# Antibody replacements against a Pseudomonas DUF3077 protein

The target is a DUF3077 domain-containing protein from Pseudomonas.

Target sequence: MEITMKKMVPDPPTDLNSPRYTFPPHLPREQALLYAAKLMESLTKASDKYLNAKTDEAATSALDELARPTDLLAAVLIHLQNLERAR

Starting antibody Fv, numbered sequentially along each chain: VH: EVQLVESGAEVKKPGSSVKVSCMASGGSLDYYFVSWVRQAPGQGLEWMGGIIPILEYINYAQKFQGRVTITADASTSTVYMELSSLRSEDTAVYYCARDSERHSSSSGSGGMDVWGQGTTVTVSS VL: QSALTQPASLSGSPGQSITISCSGSSSNGMGDGDVSWYQQHPGKAPKLIIYDDSKRPSGVSDRLSGSKSGTTASLTISGLQAEDEADYYCSSLDSSYKAVFGGGTKLTVL

The predicted pose of the binder on its target:
Amino acid sequence: MEITMKKMVPDPPTDLNSPRYTFPPHLPREQALLYAAKLMESLTKASDKYLNAKTDEAATSALDELARPTDLLAAVLIHLQNLERAR
Amino acid sequence: EVQLVESGAEVKKPGSSVKVSCMASGGSLDYYFVSWVRQAPGQGLEWMGGIIPILEYINYAQKFQGRVTITADASTSTVYMELSSLRSEDTAVYYCARDSERHSSSSGSGGMDVWGQGTTVTVSS
Amino acid sequence: QSALTQPASLSGSPGQSITISCSGSSSNGMGDGDVSWYQQHPGKAPKLIIYDDSKRPSGVSDRLSGSKSGTTASLTISGLQAEDEADYYCSSLDSSYKAVFGGGTKLTVL
């Protein structure tokens, strides 16, 4: 019933149980944590661009920049979650 | 619209190395898995490996492990592939390709939706 | 050597339908990976025609359809036209999360 609602949200993050990208199971926890840190930095920079935007075009561009690191971060978090379940 | 432009054709001697570049225009490659795929004359497509540039996450095909190096330069939106210890069997067209970004919340990445024009590498004896 | 098996060649007459098979196993490319299909005309780069087993990118004719059942994927081209004469490749991820291609099918329209 609600599947069509996902099309109304611009560049939405993927469902954490269904990631857009899948990392192989042997990716070490430490590497995955490093990836998460890099992606959080990217999200912070895009958020700062949004807060400092001087025009509607700049604000829209900054919001669009959030989608890509969000998708990768979701994949990294699912990987970390899977590592926890296997312990 | 994103386009991928590869470097020009190369003629190389056996035992040398080649480095092919793939530059994006109209968009960034930073958050995408970018693959290298080759095709020898009259043969099929062969995946060599790829990279997510922002992470420097790299996945190589086992066949090329140890001979291929894939890198990226975010400042120029460019991905590189270097193949060392060249042999006549490495004569092929080398393509870069970007995985599609999907907005439907389905799992996994889509197919390779944007391809470079291909770089012909000839290894002559 | 391809982990995904396709017929080397197929032919059909204009207006007919043809189906190209792509067979693997859960360990060599048909496990958890979604199947994509590529069309390649001579001298050209490959073009994505099907992703996620059955979805078409924008601009790809609805005469082309994809499906997957078990470890076999299929590409069906209906209403065959001269422009469909090309090489066709399936692709998936193997159990080590590496992309693999089928050996390719040369489609001739007679």
């Amino acid at each position: 019933m609600e599947i069509t609602m996902k099309k109304m949200v611009p560049d939405p993050p993927t469902d954490l149980n269904s990631p857009r990208y899948t990392f192989p199971p042997h990716l070490p926890r430490e590497q995955a944590l490093l990836y998460a840190a890099k992606l959080m930095e990217s999200l912070t920079k895009a958020s700062d661009k949004y807060l400092n935007a001087k025009t509607d075009e700049a604000a829209t561009s900054a919001l669009d920049e959030l989608a890509r690191p969000t998708d990768l971060l979701a994949a990294v978090l699912i990987h970390l979650q899977n590592l926890e379940r296997a312990r | 619209e994103v386009q991928l432009v590869e470097s020009g054709a190369e003629v190389k001697k056996p035992g040398s190395s080649v480095k092919v570049s793939c530059m994006a225009s109209g968009g960034s490659l930073d958050y995408y898995f970018v693959s290298w795929v080759r095709q020898a004359p009259g043969q099929g497509l062969e995946w060599m490996g790829g990279i997510i540039p922002i992470l420097e996450y790299i996945n190589y095909a086992q066949k090329f492990q140890g001979r291929v190096t894939i890198t990226a330069d975010a400042s120029t939106s460019t991905v590189y592939m270097e193949l060392s210890s060249l042999r006549s069997e490495d004569t092929a067209v080398y393509y870069c390709a970007r995985d599609s970004e999907r907005h439907s919340s389905s799992s996994g990445s889509g197919g390779m939706d944007v391809w470079g024009q291909g770089t012909t590498v000839t290894v002559s004896s | 050597q391809s982990a995904l098996t396709q017929p080397a060649s197929l032919s059909g007459s204009p207006g007919q339908s043809i189906t190209i098979s792509c067979s693997g196993s859960s360990s060599n490319g048909m496990g958890d990976g979604d199947v994509s299909w590529y069309q390649q005309h001579p001298g050209k780069a490959p073009k994505l025609i099907i992703y996620d087993d059955s979805k078409r990118p924008s601009g790809v004719s609805d005469r082309l359809s994809g499906s997957k059942s078990g470890t076999t994927a299929s590409l069906t081209i209906s209403g065959l036209q001269a422009e469909d004469e090309a090489d066709y490749y399936c692709s998936s991820l193997d159990s080590s999360y590496k992309a693999v291609f089928g050996g390719g099918t040369k489609l001739t329209v007679l």

All structures and binding effects described here come from computation, and none has been measured.

## The heavy-chain loops and their target neighbors

The first variant puts valine in place of heavy-chain Tyr31 and arginine in place of heavy-chain Tyr57, and is predicted to impair binding. Tyr31 lies against the target's Leu39, Ser42, Arg68, Pro69 and Leu72, with a hydrogen bond to Ser42, while the short valine reaches only Leu39. Tyr57 rests on target Phe23, Pro24 and Tyr35, whereas arginine just grazes Tyr21. The antibody docks differently, and either lost ring could be responsible. The starting design remains the baseline, the best design so far.

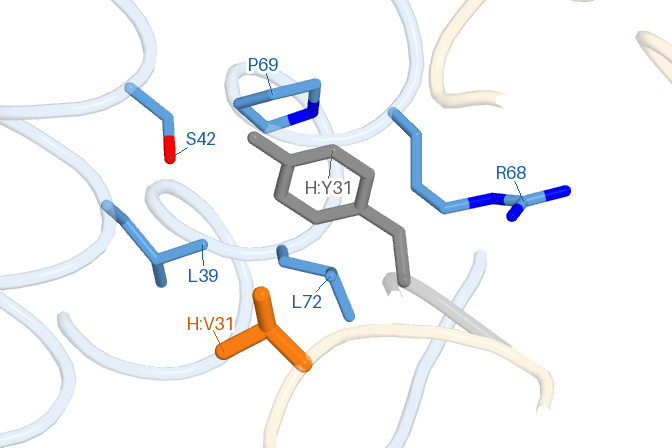
Valine in place of heavy-chain Tyr31, with the old side chain gray, the new one orange, and target Leu39, Ser42, Arg68, Pro69 and Leu72 blue. In every panel, a dashed line is a polar contact in that particular model; the text counts only contacts that most of the models share.

Asparagine in place of heavy-chain Ser107, in CDR-H3, is predicted to be neutral. Serine brushes the target's Arg20 and asparagine brushes Ser18, so little seems to be at stake. The baseline keeps serine.

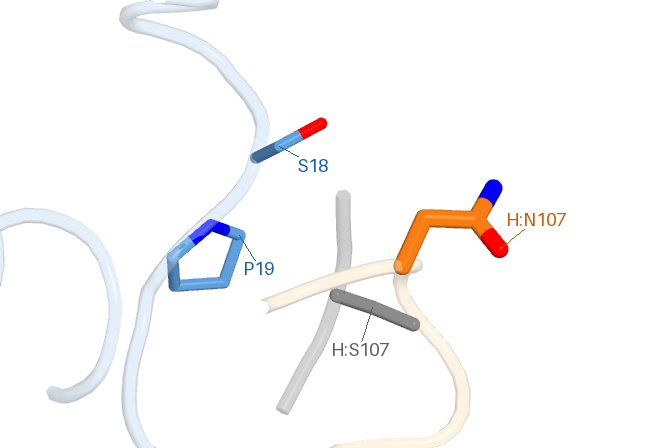
Asparagine in place of heavy-chain Ser107, near target Ser18 and Pro19.

With glutamate in place of heavy-chain Ile52, in CDR-H2, computed binding goes down sharply. Isoleucine sits against the target's Leu72, but glutamate finds no lasting partner and the antibody adopts another pose. A carboxylate is costly to remove from water, and a leucine probably offers it nothing in return. The variant is dropped.

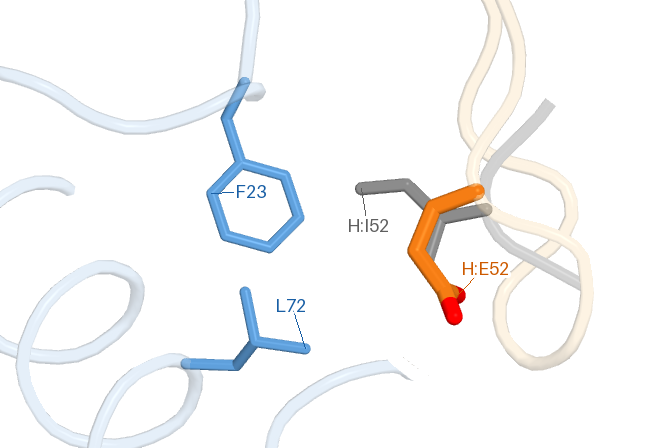
Glutamate in place of heavy-chain Ile52, with target Phe23 and Leu72.

Isoleucine in place of heavy-chain Leu55 leaves computed binding about the same. Both isomers meet the hydrophobic patch formed by the target's Phe23, Tyr35 and Leu39, although heavy-chain Tyr31 loses touch with Leu39 in this variant. The patch appears to accept either branching pattern, and leucine stays.

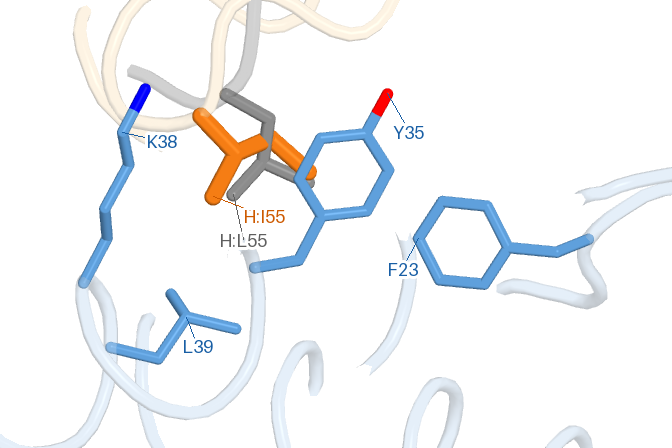
Isoleucine in place of heavy-chain Leu55, beside target Phe23, Tyr35, Lys38 and Leu39.

## The target's loop from Arg20 to Pro25

Methionine in place of heavy-chain Ser106 is predicted to improve binding. Serine only skims target residues Ser18 to Arg20, while methionine settles against Tyr21, Thr22 and Phe23. The pose shifts, and heavy-chain Ser104 gains contact with target Tyr21 and a hydrogen bond to Arg68. A long, flexible, nonpolar side chain plausibly suits this aromatic stretch because it can adapt to the rings. This variant becomes the baseline.

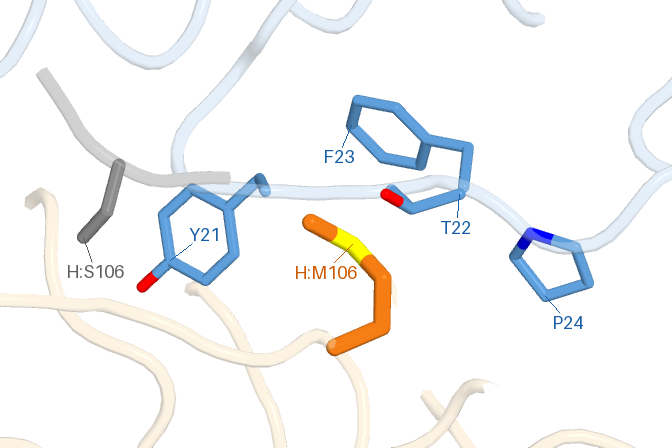
Methionine in place of heavy-chain Ser106, with target Tyr21 to Pro24 and the old binder laid onto the new pose.

Phenylalanine in place of light-chain Tyr97, in CDR-L3, is predicted to be neutral. Either ring lies against the target's Thr22, Pro24 and Pro25, suggesting that the hydroxyl adds little. Heavy-chain Ser104 gives up its two new contacts at no evident cost. The baseline is unchanged.

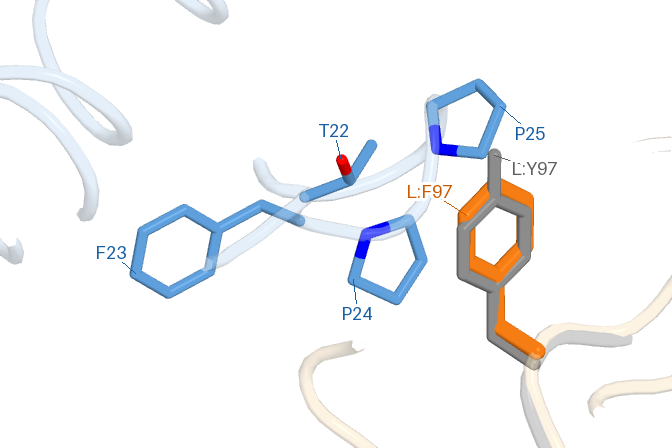
Phenylalanine in place of light-chain Tyr97, against target Thr22 to Pro25.

## Around the target's helices and the neighboring loop

The next variant combines arginine in place of heavy-chain Tyr31, tyrosine in place of heavy-chain Leu55 and leucine in place of light-chain Tyr97. It is predicted to destabilize the complex severely, and it is discarded. The original residues cover three areas of the target: the helical surface around Arg68, the Phe23–Tyr35–Leu39 patch and the prolines of the loop. The variant cannot be placed reliably on the target, so there are no new contacts to interpret and no way to divide the blame.

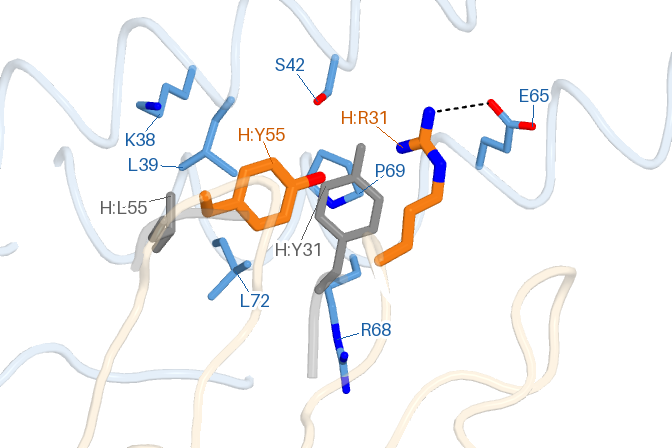
Arginine in place of heavy-chain Tyr31 and tyrosine in place of heavy-chain Leu55, with target residues including Leu39, Ser42, Arg68 and Leu72.

Valine in place of heavy-chain Ile54 makes no real difference to computed binding. Both side chains sit at the edge of reach of the target's Lys38 and Ser42, so trimming one carbon probably removes little. The baseline retains isoleucine.

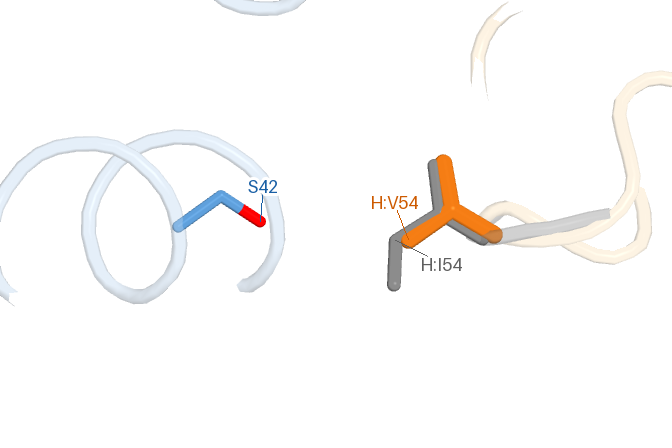
Valine in place of heavy-chain Ile54, near target Ser42.

Three heavy-chain replacements come together next: proline in place of Tyr57, arginine in place of Ser104 and glycine in place of Ser105. Computed binding falls steeply. Proline keeps none of the tyrosine's contacts with target Phe23, Pro24 and Tyr35. Arginine lies against target Ser18, without the serine's links to Tyr21 and Arg68, and position 105 remains marginal. The pose is different, perhaps because proline and glycine also alter the shapes the loops can adopt. None of the three is kept.

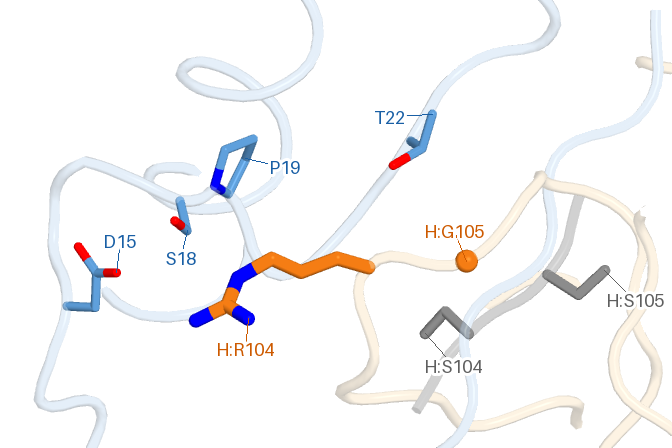
Arginine in place of heavy-chain Ser104 and glycine in place of Ser105, with target Asp15, Ser18, Pro19 and Thr22 and the old binder laid onto the new pose.

Phenylalanine in place of heavy-chain Ile52, together with tryptophan in place of light-chain Tyr97, is predicted to stabilize the complex. Phenylalanine keeps the nonpolar contact with target Leu72. Tryptophan holds on to target Thr22, Pro24 and Pro25 and adds Phe23, as might be expected of a broader ring.

Elsewhere on the heavy chain, Glu56 forms a salt bridge with target Lys38, and Arg102 and His103 engage target Arg20 through a backbone hydrogen bond and packing, respectively. Heavy-chain Tyr57 lets go of target Phe23 and Pro24, and Ser104 loses its bond to Arg68. The credit belongs to the pair, and both replacements enter the baseline.

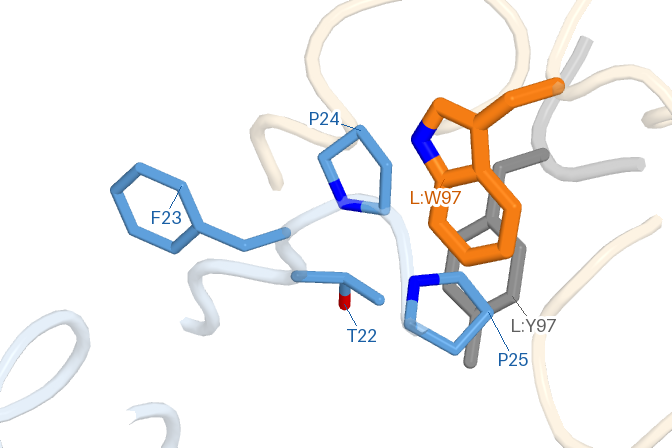
Tryptophan in place of light-chain Tyr97, against target Thr22, Phe23, Pro24 and Pro25.

Another variant carries phenylalanine in place of heavy-chain Ile54, glutamine in place of heavy-chain His103 and tyrosine in place of light-chain Gly33. Computed binding goes up. Where isoleucine hardly reached the helix, phenylalanine lies along the target's Lys38, Leu39 and Ser42, and its backbone hydrogen-bonds to Lys38. Heavy-chain Tyr57 also regains target Pro24.

There are losses too. Glutamine stays against target Arg20 but lacks histidine's hydrogen bond to Thr22. Light-chain positions 32 and 33 both lose backbone bonds to Arg20, leaving the new tyrosine without a regular partner. The Glu56 salt bridge disappears, as does Tyr31's packing against target Ser42. Phe54 is the likeliest source of the gain, though it is not tested alone. All three replacements are carried forward.

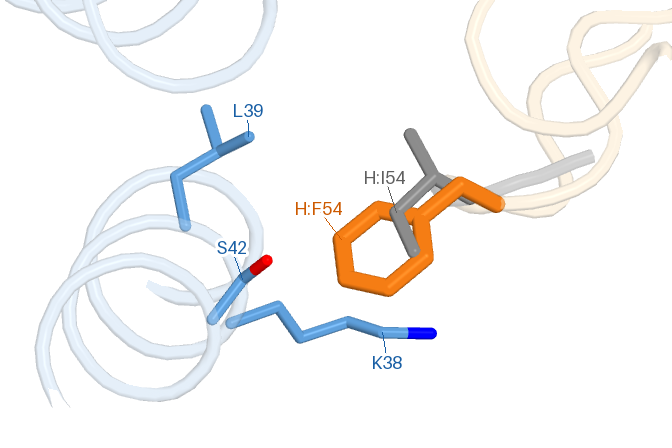
Phenylalanine in place of heavy-chain Ile54, beside target Lys38, Leu39 and Ser42.

## CDR-H3 and the surrounding contacts

Arginine in place of heavy-chain Ser104, with alanine in place of heavy-chain Ser105, is predicted to be deleterious. In the baseline, Ser104 touches target Tyr21 and pairs its backbone with those of Arg20 and Thr22. Arginine keeps the Tyr21 and Thr22 contacts, but loses the Arg20 bond and brings a positive charge close to target Arg68, which may repel it. Alanine, like serine, only brushes Thr22. Heavy-chain Met106 gains a backbone bond to Thr22, while Phe54 loses its bond to target Lys38 and Gln103 leaves Arg20. The baseline stands.

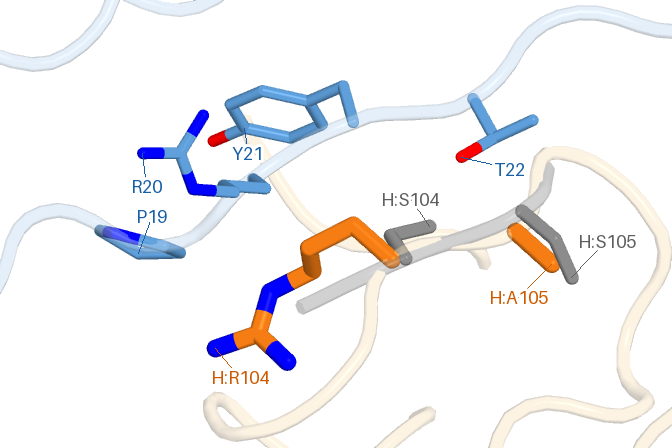
Arginine in place of heavy-chain Ser104 and alanine in place of Ser105, along target Pro19 to Thr22.

Methionine in place of heavy-chain Leu55 and glycine in place of heavy-chain Glu101 are together predicted to impair binding greatly. Methionine still meets target Tyr35 and Leu39 but misses Phe23. Glycine has no side chain to maintain the salt bridge that Glu101 makes with target Arg68 in the baseline. As the pose shifts, heavy-chain Ser105 comes against target Thr22, but Ser104 loses both backbone bonds. Either replacement could contribute, and neither is adopted.

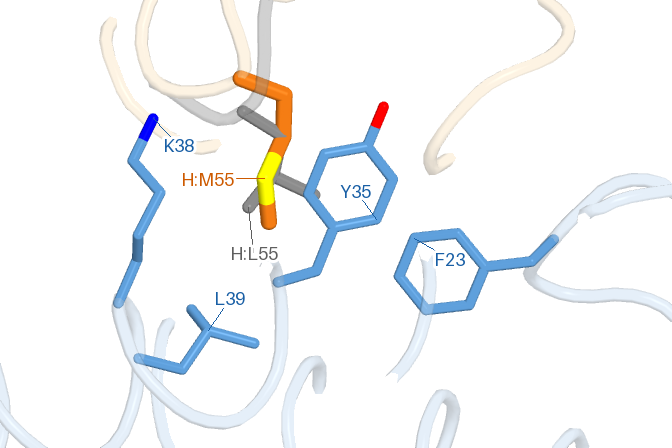
Methionine in place of heavy-chain Leu55, with target Phe23, Tyr35, Lys38 and Leu39.

With glutamate in place of heavy-chain Ser100 and alanine in place of heavy-chain Ser104, computed binding drops a long way. Ser100 lightly touches target Arg68, yet glutamate forms no stable contact despite its opposite charge. Alanine stays against target Tyr21, but the backbone bonds to Arg20 and Thr22 vanish, along with Gln103's contact with Arg20. Alanine has the same backbone groups as serine, so a change in the shape of CDR-H3 is a reasonable inference. Both serines stay.

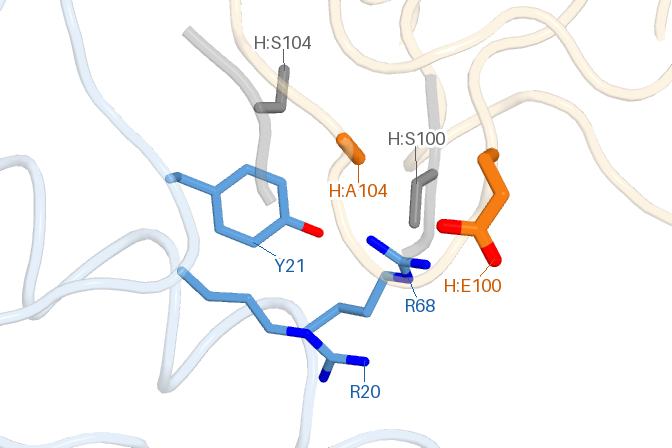
Glutamate in place of heavy-chain Ser100 and alanine in place of Ser104, with target Arg20, Tyr21 and Arg68.

## The hydrophobic contacts and their rim

Tryptophan in place of heavy-chain Leu55, leucine in place of heavy-chain Gln103 and phenylalanine in place of light-chain Trp97 are predicted to be strongly deleterious as a set. Tryptophan at 55 keeps target Phe23 and Tyr35 but trades Leu39 for Leu72 and Val76. Leucine retains only a faint contact with target Arg20, and the smaller light-chain ring gives up Phe23 and Pro25. The pose shifts, bringing heavy-chain Ser107 against target Pro24 and parting Ser104 from Tyr21. Extra bulk at 55 may displace the antibody, but the other losses could matter as much. The set is rejected.

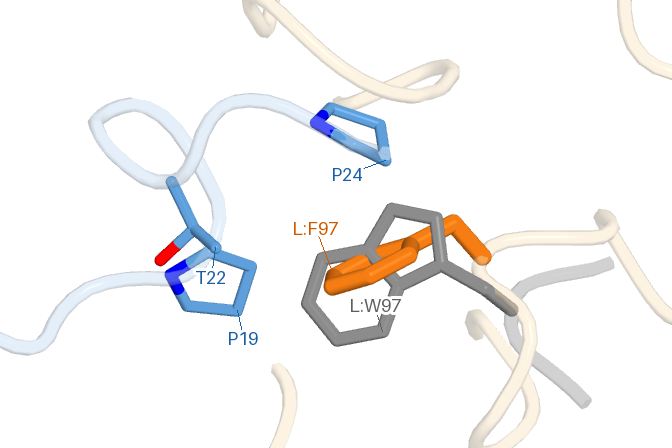
Phenylalanine in place of light-chain Trp97, with target Pro19, Thr22 and Pro24 and the old binder laid onto the new pose.

Tyrosine in place of heavy-chain Phe52, paired with threonine in place of heavy-chain Ser100, is predicted to destabilize the complex markedly. Tyrosine still meets target Leu72, although heavy-chain Tyr31 no longer does, and threonine loses the serine's slight contact with Arg68. These small changes do not explain so large a drop. A hydroxyl may be unwelcome beside Leu72, or position 100 may need to stay small. The baseline is retained.

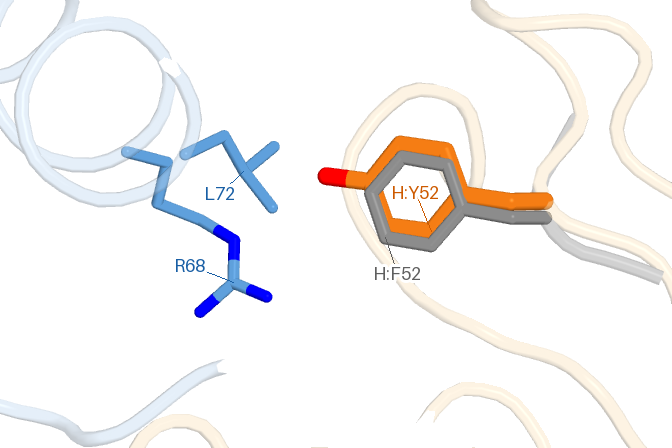
Tyrosine in place of heavy-chain Phe52, near target Arg68 and Leu72.

Tyrosine in place of heavy-chain Phe54, lysine in place of light-chain Asp34 and alanine in place of light-chain Asp52 leave computed binding essentially unchanged. Tyrosine preserves the phenylalanine's contacts with target Lys38, Leu39 and Ser42 and adds a hydrogen bond to the Lys38 backbone, with no apparent net benefit. Neither light-chain position engages the target consistently, before or after. These replacements are not carried forward.

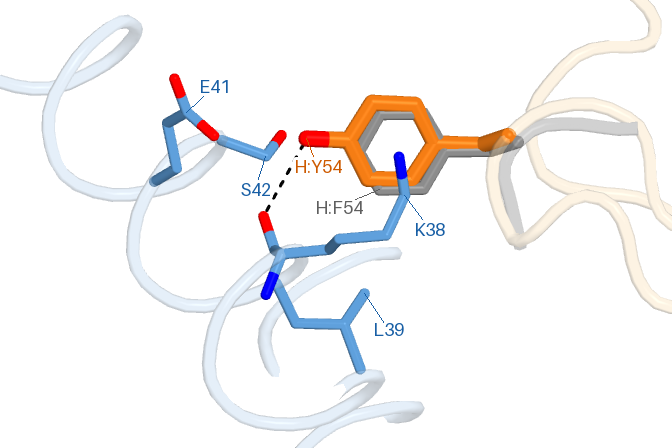
Tyrosine in place of heavy-chain Phe54, beside target Lys38, Leu39, Glu41 and Ser42.

## What this target wants from a binder

The best design overall carries heavy-chain Phe52, Phe54, Gln103 and Met106 and light-chain Tyr33 and Trp97. It is predicted to bind far better than the starting antibody, and its interface is modelled with confidence.

Final design: VH: EVQLVESGAEVKKPGSSVKVSCMASGGSLDYYFVSWVRQAPGQGLEWMGGIFPFLEYINYAQKFQGRVTITADASTSTVYMELSSLRSEDTAVYYCARDSERQSSMSGSGGMDVWGQGTTVTVSS VL: QSALTQPASLSGSPGQSITISCSGSSSNGMGDYDVSWYQQHPGKAPKLIIYDDSKRPSGVSDRLSGSKSGTTASLTISGLQAEDEADYYCSSLDSSWKAVFGGGTKLTVL

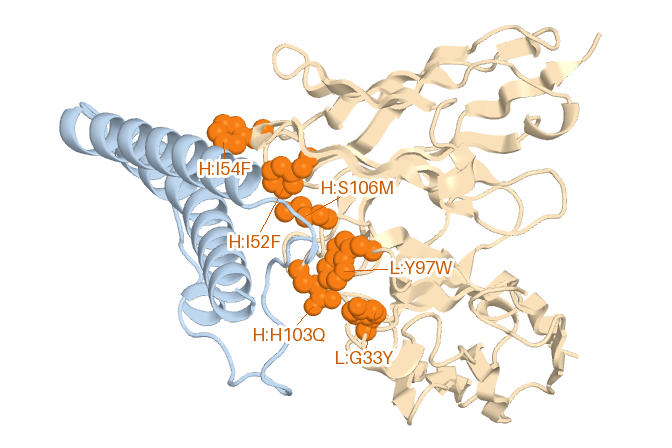
The whole final complex, with the target pale blue, the binder pale orange and the side chains that differ from the start as orange spheres.

On the target's helices, the predictions favor aromatic and nonpolar heavy-chain residues. Tyr31 covers target Arg68, Pro69 and Leu72 and hydrogen-bonds to Ser42, while Tyr32 and the negatively charged Glu101 also engage Arg68. Position 52 suits a hydrophobic side chain against target Leu72, and position 54 takes phenylalanine or tyrosine along Lys38, Leu39 and Ser42. Leucine or isoleucine at 55 fits the target's Phe23–Tyr35–Leu39 patch, with Tyr57 alongside on Pro24 and Tyr35.

On the target's loop, they favor heavy-chain Met106 against Phe23, the only gain traced to a single replacement, and a broad ring at light-chain 97 across Thr22 to Pro25. Heavy-chain Gln103 rests against target Arg20, and Ser104 pairs its backbone with Arg20 and Thr22.

The clearest thing to avoid is a negative charge at heavy-chain 52. Computed binding also falls in every variant that replaces heavy-chain Tyr31, Tyr57, Ser100, Glu101 or Ser104, or puts methionine, tyrosine or tryptophan at 55. Those replacements always come with others, so the predictions favor keeping these residues without establishing what each one is worth.